# Minibinder designs against a DUF5071 domain-containing protein

The target is a DUF5071 domain-containing protein from Gammaproteobacteria.

Target sequence: MIPLSKHDLDSVEKLSAASDSEVIAILPDLFKWFEDCNWPVFPAICKRISKLQTGHQTEIKNVLLGQDVILKCNVVGHLFPLMDLAQVLQYRSLLQSLVDNASLEDFTEGLIDYVEIQLSRIAKNT

Starting binder sequence: SEMREAIRAALKRLIGINLRDILAWADRLMESDPEAGEAVIAVLFEMKEERRERRRERFGEDRQ

Folding the sequences together gives this model.
Amino acid sequence: MIPLSKHDLDSVEKLSAASDSEVIAILPDLFKWFEDCNWPVFPAICKRISKLQTGHQTEIKNVLLGQDVILKCNVVGHLFPLMDLAQVLQYRSLLQSLVDNASLEDFTEGLIDYVEIQLSRIAKNT
Amino acid sequence: SEMREAIRAALKRLIGINLRDILAWADRLMESDPEAGEAVIAVLFEMKEERRERRRERFGEDRQ
């Protein structure tokens, strides 16, 4: 289930049949593939993670509170749109903090645009 | 322009600075020197567009 390379589609295909418990057990390894959303394995990994209703909080918080803007962009810009709104709502305060404390790099990489989309989604549906 | 080049050089040294402080600076400049204030905003969006184009180039390289 953990890809051996960015092109290992056979390993990621197994993720669709895996249980939530199995995915959660390897979640840190799967999040390594969020480094580049253009890698062939990323869409399947992102889609599978988006279905989790629990067990994603530690890894997502680690990304959003960390220093890697590209990882943040891929989580907020590609993962969050696929997640149920109820799951995204858990991160509302963190999303607001990303806007309030945005760096120049956060802006130039497009993170703020992604965050504003999710904050707007939350505002329209709550 | 020499002004835009100076602004770009300054912002590159400040890449980790809070965006709010940069925008407050630009807002103050707009009151006293509108050309300078507009240049700060223009450079910010130029830097953003440059990053988007570099990401697009990597996209083409990574998909085979």
């Amino acid at each position: 289930m953990i890809p051996l390379s960015k092109h290992d589609l056979d390993s990621v295909e197994k993720l669709s049949a895996a249980s939530d418990s199995e995915v959660i057990a390897i979640l840190p390894d799967l999040f390594k593939w969020f480094e580049d959303c253009n890698w062939p394995v990323f869409p399947a990994i992102c889609k599978r993670i988006s279905k989790l209703q629990t067990g994603h909080q530690t890894e997502i918080k680690n990304v959003l509170l960390g220093q890697d803007v590209i990882l943040k962009c891929n989580v907020v810009g590609h993962l969050f749109p696929l997640m149920d709104l109820a799951q995204v709502l858990q991160y509302r305060s963190l999303l607001q903090s990303l806007v309030d404390n945005a760096s120049l790099e956060d802006f130039t990489e497009g993170l703020i645009d992604y965050v504003e989309i999710q904050l707007s989604r939350i505002a329209k549906n709550t | 322009s020499e002004m835009r080049e100076a602004i770009r050089a300054a912002l590159k040294r400040l890449i980790g600075i809070n965006l709010r402080d940069i925008l407050a600076w630009a807002d103050r400049l707009m009151e006293s020197d509108p050309e300078a204030g507009e240049a700060v905003i223009a450079v910010l969006f130029e830097m953003k567009e440059e990053r988007r184009e570099r990401r697009r180039e990597r996209f083409g390289e990574d998909r085979q």

All structures here are computed, so every effect on binding is a prediction rather than a measurement.

## Design 1: I22E and R55A

With I22E and R55A, the binder ranks far lower than the starting design, which remains the current lead. Binder I22, in helix 2, originally rests against target L104, while R55, in helix 3, forms a salt bridge with target E109 and hydrogen bonds to its backbone. The variant cannot be placed reliably. A carboxylate beside leucine and the loss of a charge pair are both plausible costs.

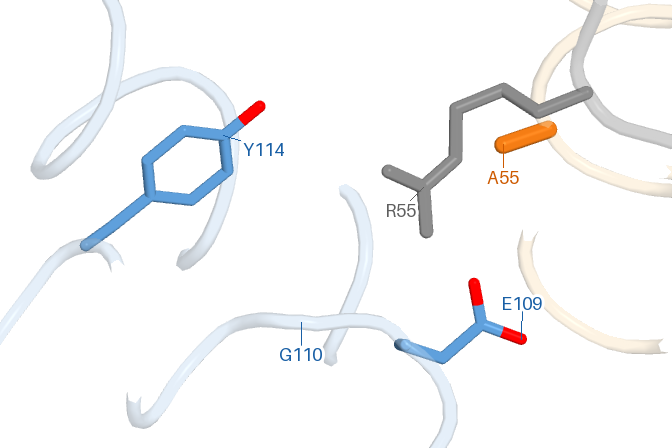
R55A near target E109, G110 and Y114, with the variant overlaid on the earlier pose; close-ups show old side chains in gray, new ones in orange and target residues in blue. Only one of the repeated predictions is pictured each time, with dashes for its possible hydrogen bonds; some don't hold up in repeat predictions, and the text doesn't count them.

## Design 2: K48E, R51S and R55A

Predicted affinity is lower after K48E, R51S and R55A, and the edits are dropped. In the current lead, K48 lies across target F107 and T108 and pairs with D113, while R51 and R55 pair with target E109. The edits strip these positive charges from helix 3 and introduce a negative one, probably a poor match for this acidic surface. The variant's binding mode is uncertain.

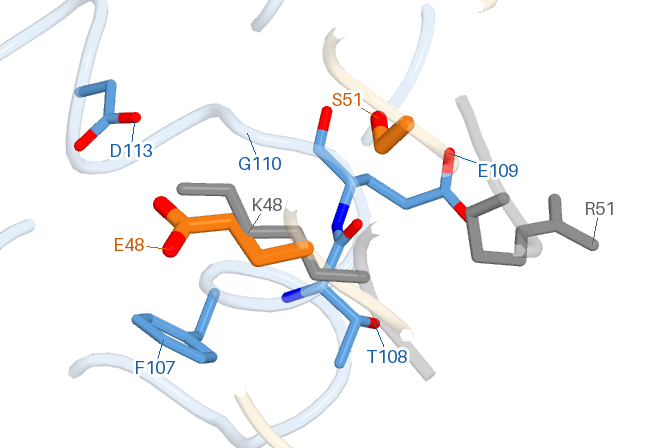
K48E and R51S beside target F107, T108, E109, G110 and D113.

## Design 3: L11I, I17M and F59P

The combination of L11I, I17M and F59P ranks lower and is not kept. In helix 1, I11 preserves the contact with target L104. In the following loop, however, M17 loses the backbone hydrogen bond to L104, and binder I15 loses its own to target E105. P59 only grazes target N38, against which the phenylalanine rested. The loosened loop may explain the decline, though proline could also disturb helix 3.

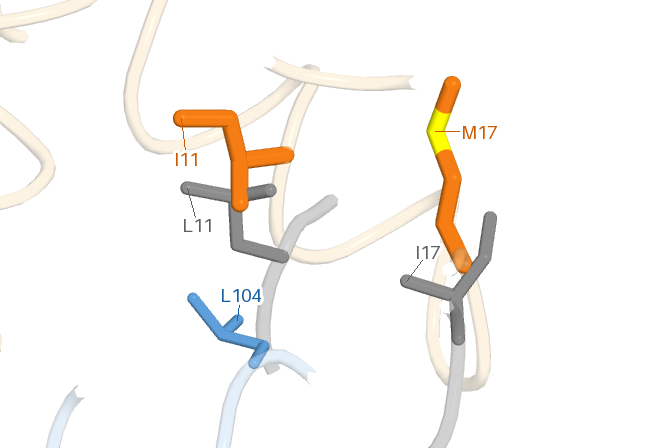
I17M and L11I around target L104.

## Design 4: L19Q and L44I

Together, L19Q and L44I are predicted to be very harmful, so the current lead stands. Binder L19, in helix 2, sits against target A102 and F107 and makes a backbone hydrogen bond with A102. Binder L44, in helix 3, only brushes target L104, F107 and T108. No dependable pose emerges. The likelier cause is the polar glutamine replacing a well-engaged nonpolar side chain.

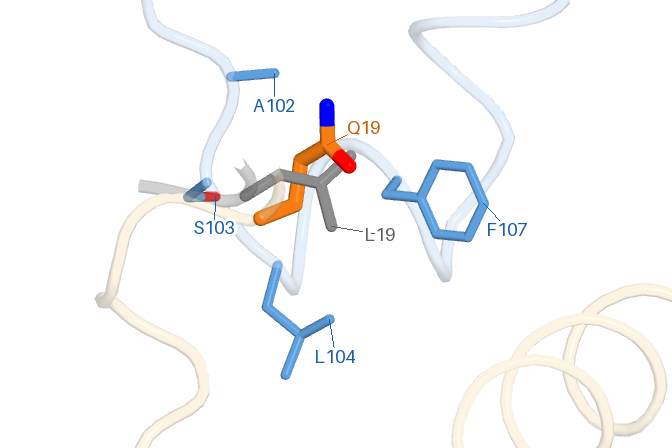
L19Q beside target A102, S103, L104 and F107.

## Design 5: I15T, I17Y and F59N

I15T, I17Y and F59N are predicted to be harmless as a set, but bring no gain and are left behind. T15 gives up the isoleucine's packing against target L104 and E105, yet its backbone hydrogen bonds to both. Y17 keeps the backbone bond to L104, and N59 stays against target N38 while adding a hydrogen bond. The loop appears to tolerate quite different side chains when its backbone stays paired with the target.

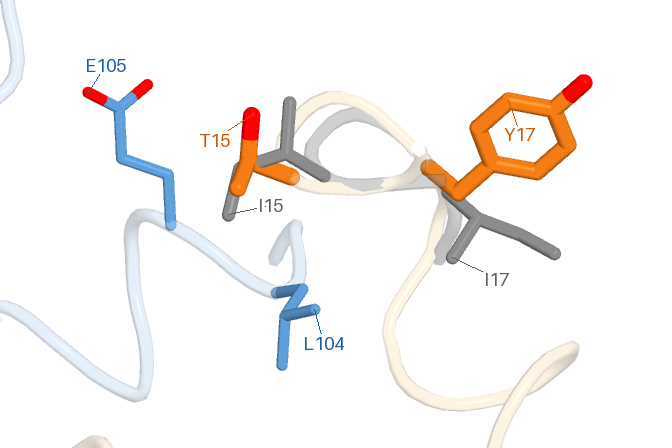
I15T and I17Y alongside target L104 and E105.

## Design 6: N18P and R55G

The design carrying N18P and R55G ranks higher and becomes the current lead. Loop residue N18 lightly touches target D100 through S103, and proline retains only faint contact with A102 and S103. G55 loses the arginine's bonds to target E109. Binder L19 also stops packing against target A102, as does I22 against L104. These losses do not explain the gain. Proline may stiffen the loop just before helix 2, but its effect is not isolated.

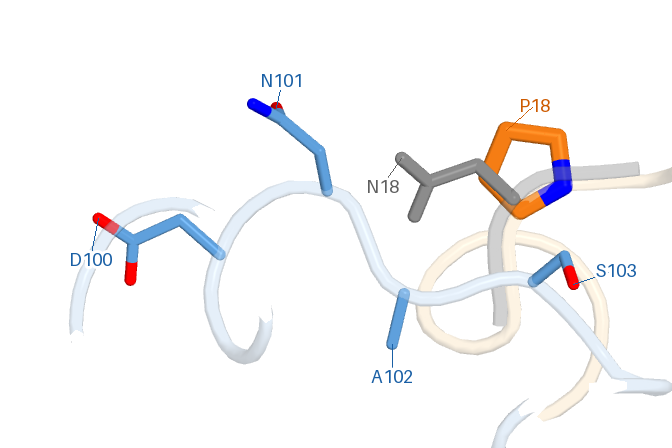
N18P next to target D100, N101, A102 and S103.

## Design 7: I17V and K48L

I17V with K48L gives a much lower predicted affinity, and neither edit is retained. V17 maintains the backbone bond to target L104. L48 still meets target F107 but loses the T108 contact and the salt bridge to D113. Binder L11 and F45 also withdraw from target L104 and F107, respectively, although I22 returns to L104. Lysine probably fits because its aliphatic stem can pack while its charged tip reaches the aspartate.

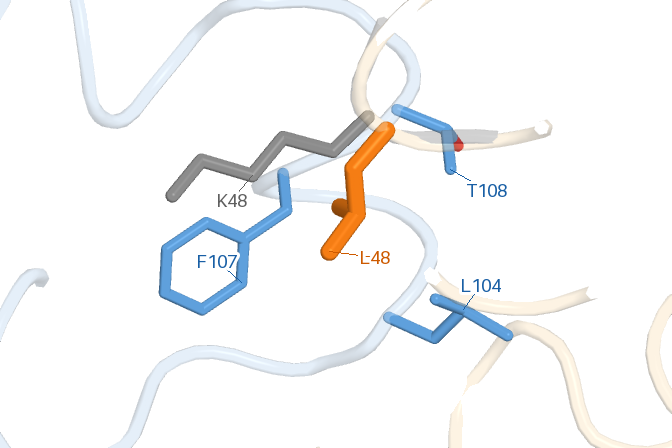
K48L near target L104, F107 and T108, with the old binder overlaid on the new pose.

## Design 8: M47R and R51Y

Introducing M47R and R51Y leaves the binder ranked far lower, with the current lead unchanged. Binder M47 lies against target T108, and R51 engages target E109 through packing, a salt bridge and a hydrogen bond to its backbone. The model finds no trustworthy arrangement for the variant. Tyrosine cannot supply the charge pair, and an arginine one helical turn away apparently does not compensate.

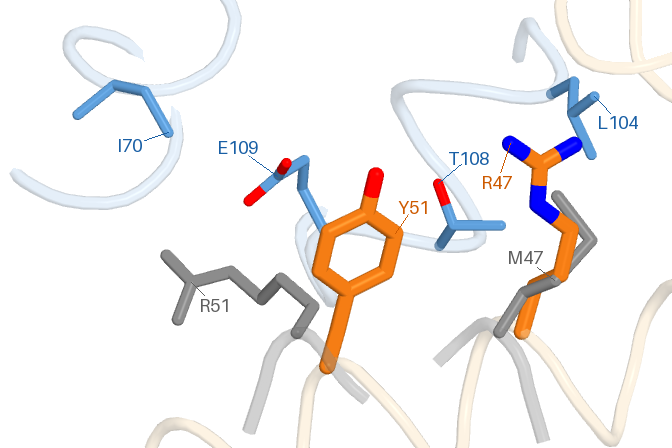
R51Y and M47R with target I70, L104, T108 and E109.

## Design 9: L19K and F45V

L19K and F45V are predicted to be strongly harmful and are discarded. Both original side chains contact target F107, from binder helices 2 and 3, respectively. One edit brings a charge to the aromatic ring, and the other shrinks its nonpolar cover. Either could undermine the patch, though the variant's placement is too uncertain to show how.

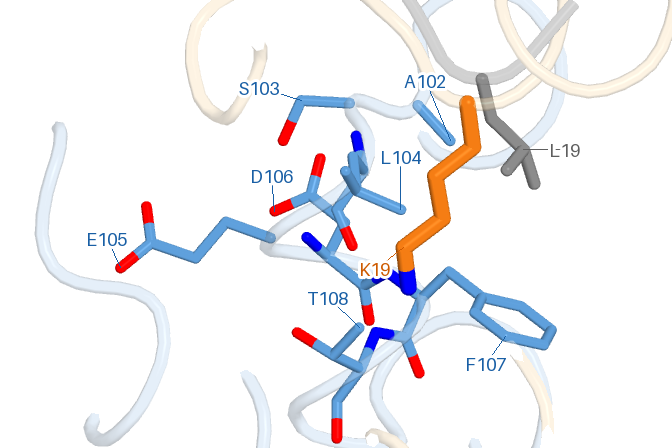
L19K near target A102 through T108, with the variant overlaid on the earlier pose.

## Design 10: I17S, P18Q and S32T

With I17S, P18Q and S32T, predicted affinity is far lower, and the current lead is kept. Before editing, I17 makes its backbone bond to target L104, P18 skims target A102 and S103, and S32 in helix 2 has no lasting target contact. No reliable complex is obtained. Replacing both isoleucine and proline with polar residues may leave the loop too flexible to present its backbone.

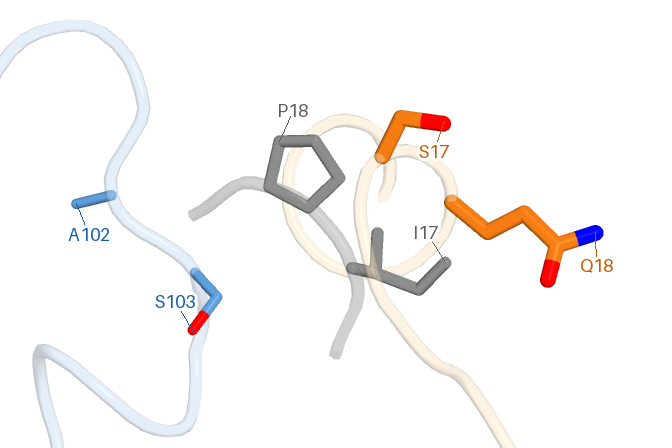
I17S and P18Q near target A102 and S103, with the variant overlaid on the earlier pose.

## Design 11: L44I and R58K

L44I and R58K are jointly predicted to be helpful, and both pass into the current lead. Where L44 contacts target L104, I44 reaches both L104 and F107, and binder I22 settles back against L104. K58 preserves the arginine's salt bridge with target D36. Fuller nonpolar packing is a reasonable explanation, though the edits are not tested separately. The result also strengthens the suspicion that L19Q is the liability in design 4, which shares L44I.

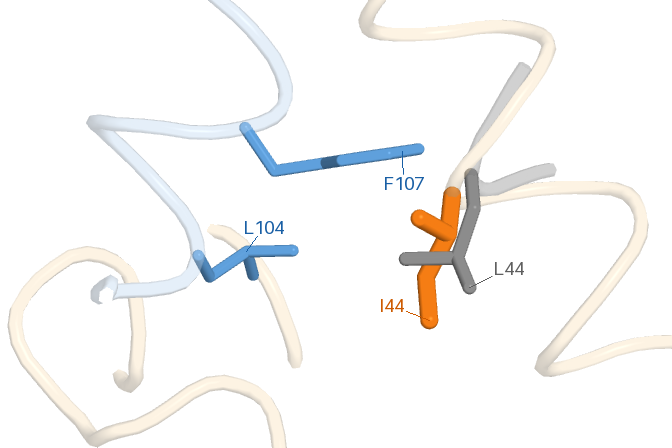
L44I beside target L104 and F107.

## Design 12: L19R and R51K

The variant with L19R and R51K ranks far lower and is set aside. In the current lead, L19 contacts target L104 and F107, and R51 lies against target E109 and forms a salt bridge with it. The new pose is unresolved. Arginine again puts a charge at the nonpolar patch, while lysine at 51 keeps the charge but has less reach and hydrogen-bonding capacity. Either edit could be responsible.

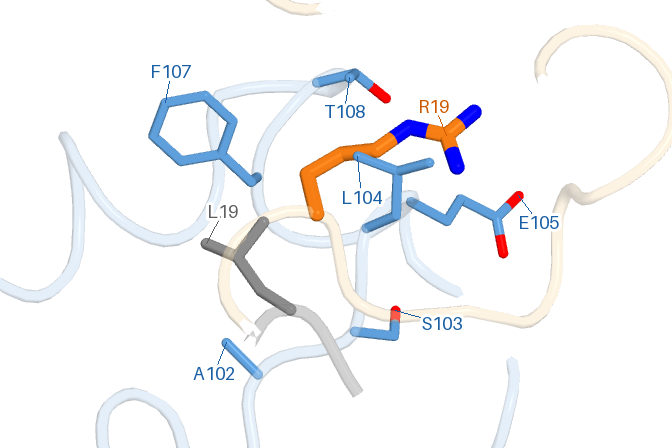
L19R near target A102 through E105, F107 and T108, with the variant overlaid on the earlier pose.

## Design 13: K48I and F59T

Predicted affinity is much lower with K48I and F59T, which are not carried forward. Like leucine before it, I48 keeps target F107 but loses T108 and the D113 salt bridge. T59 lets go of target N38. The binder shifts, and its I15, I17 and I22 lose interactions with target L104. New contacts from binder R20 to target N101 and from M47 to L104 seem insufficient to make up the loss.

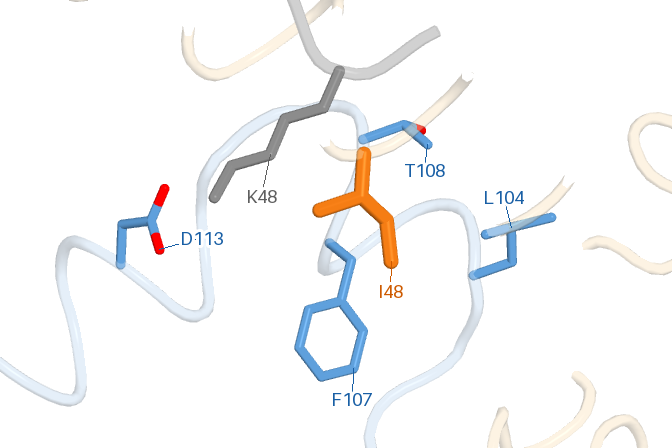
K48I with target L104, F107, T108 and D113.

## Design 14: I15F and I17V

I15F and I17V leave the ranking about level, so the current lead stays. F15 retains the packing against target L104 and E105 and the backbone bond to E105, and its backbone adds hydrogen bonds with S103 and L104. V17 keeps its backbone bond, and binder F59 gains contact with target H78. The extra contacts bring no evident benefit. Because valine is tolerated here, K48L is the more likely cause of the decline in design 7.

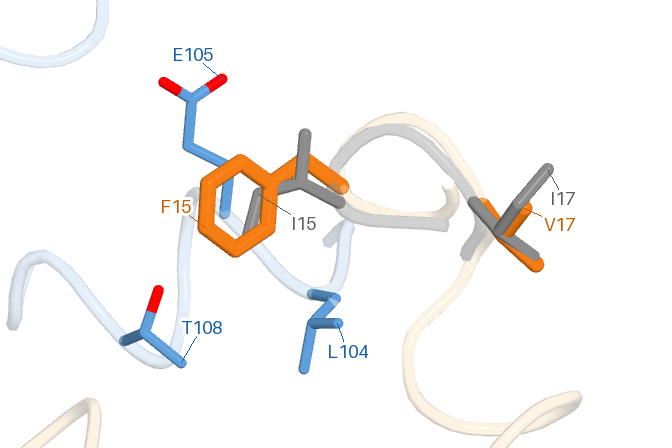
I15F and I17V alongside target L104, E105 and T108.

## Design 15: L11F and R51H

The pair L11F and R51H is predicted to be very harmful and is not adopted. F11 still rests against target L104. H51 contacts target T108 and E109 and hydrogen bonds to E109, but the salt bridge is gone. A mostly neutral histidine is probably a weak substitute for arginine opposite glutamate, although the bulkier residue at 11 may contribute.

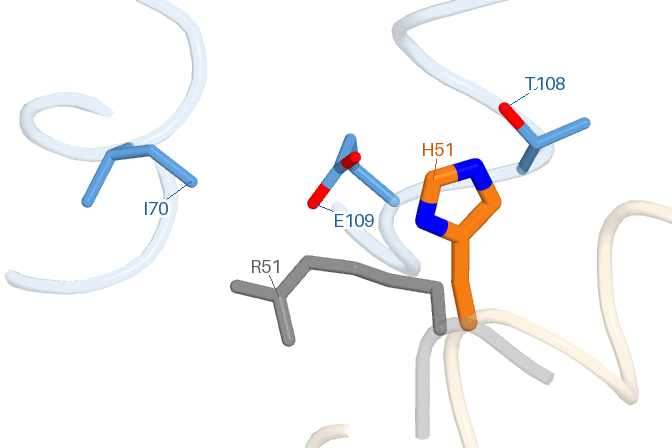
R51H near target I70, T108 and E109.

## Design 16: A10I, K12E and G55R

With A10I, K12E and G55R, the binder ranks higher, and all three edits enter the current lead. Positions 10 and 12, in helix 1, have no persistent target contact before or after. R55 restores the salt bridge to target E109 and the hydrogen bond to its backbone, while binder I22 slips away from target L104. The recovered arginine offers the most direct explanation, but the helix 1 edits could act through the binder's fold.

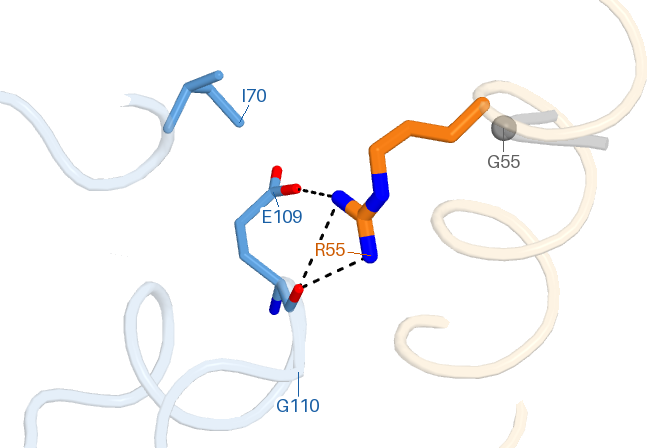
G55R near target I70, E109 and G110.

## Final design

Design 16 is the best overall and ranks far higher than the start, with a confidently modeled interface. It carries A10I, K12E, N18P, L44I and R58K, and position 55 is again arginine.

Final binder sequence: SEMREAIRAILERLIGIPLRDILAWADRLMESDPEAGEAVIAVIFEMKEERRERRREKFGEDRQ

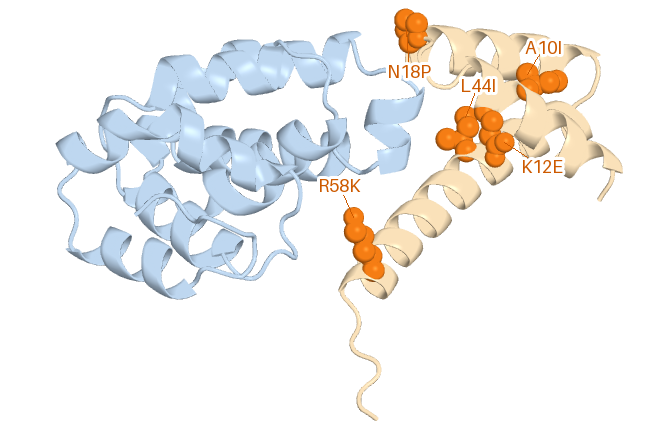
The final complex, with the target in pale blue, the binder in pale orange and side chains that differ from the start as orange spheres.

## What the predictions favor

The predictions favor nonpolar cover for target L104 and F107, supplied by binder L11, I15, L19, I44 and F45, with M47 against target T108. Every design placing a polar or charged residue at binder position 19 ranks far lower. Binder positions 15, 17 and 19 also make backbone hydrogen bonds with target E105, L104 and A102, respectively, and R20 bonds to the backbone of target D100. Threonine or phenylalanine at 15 and tyrosine or valine at 17 are tolerated, and proline at 18 accompanies a gain.

Along helix 3, the predictions favor long, positive side chains facing the target's acids: K48 for D113, R51 for E109 and K58 for D36. Binder R54 and R55 also pair with E109 in the final model, although R55 appears less essential, since a design lacking it ranks higher than the start. At binder position 59, phenylalanine or asparagine maintains contact with target N38.

The changes to avoid are polar residues at 19, replacement of K48 or R51, and edits that break the loop's backbone pairing. Because the edits always come in combination, these preferences are inferred from recurring patterns.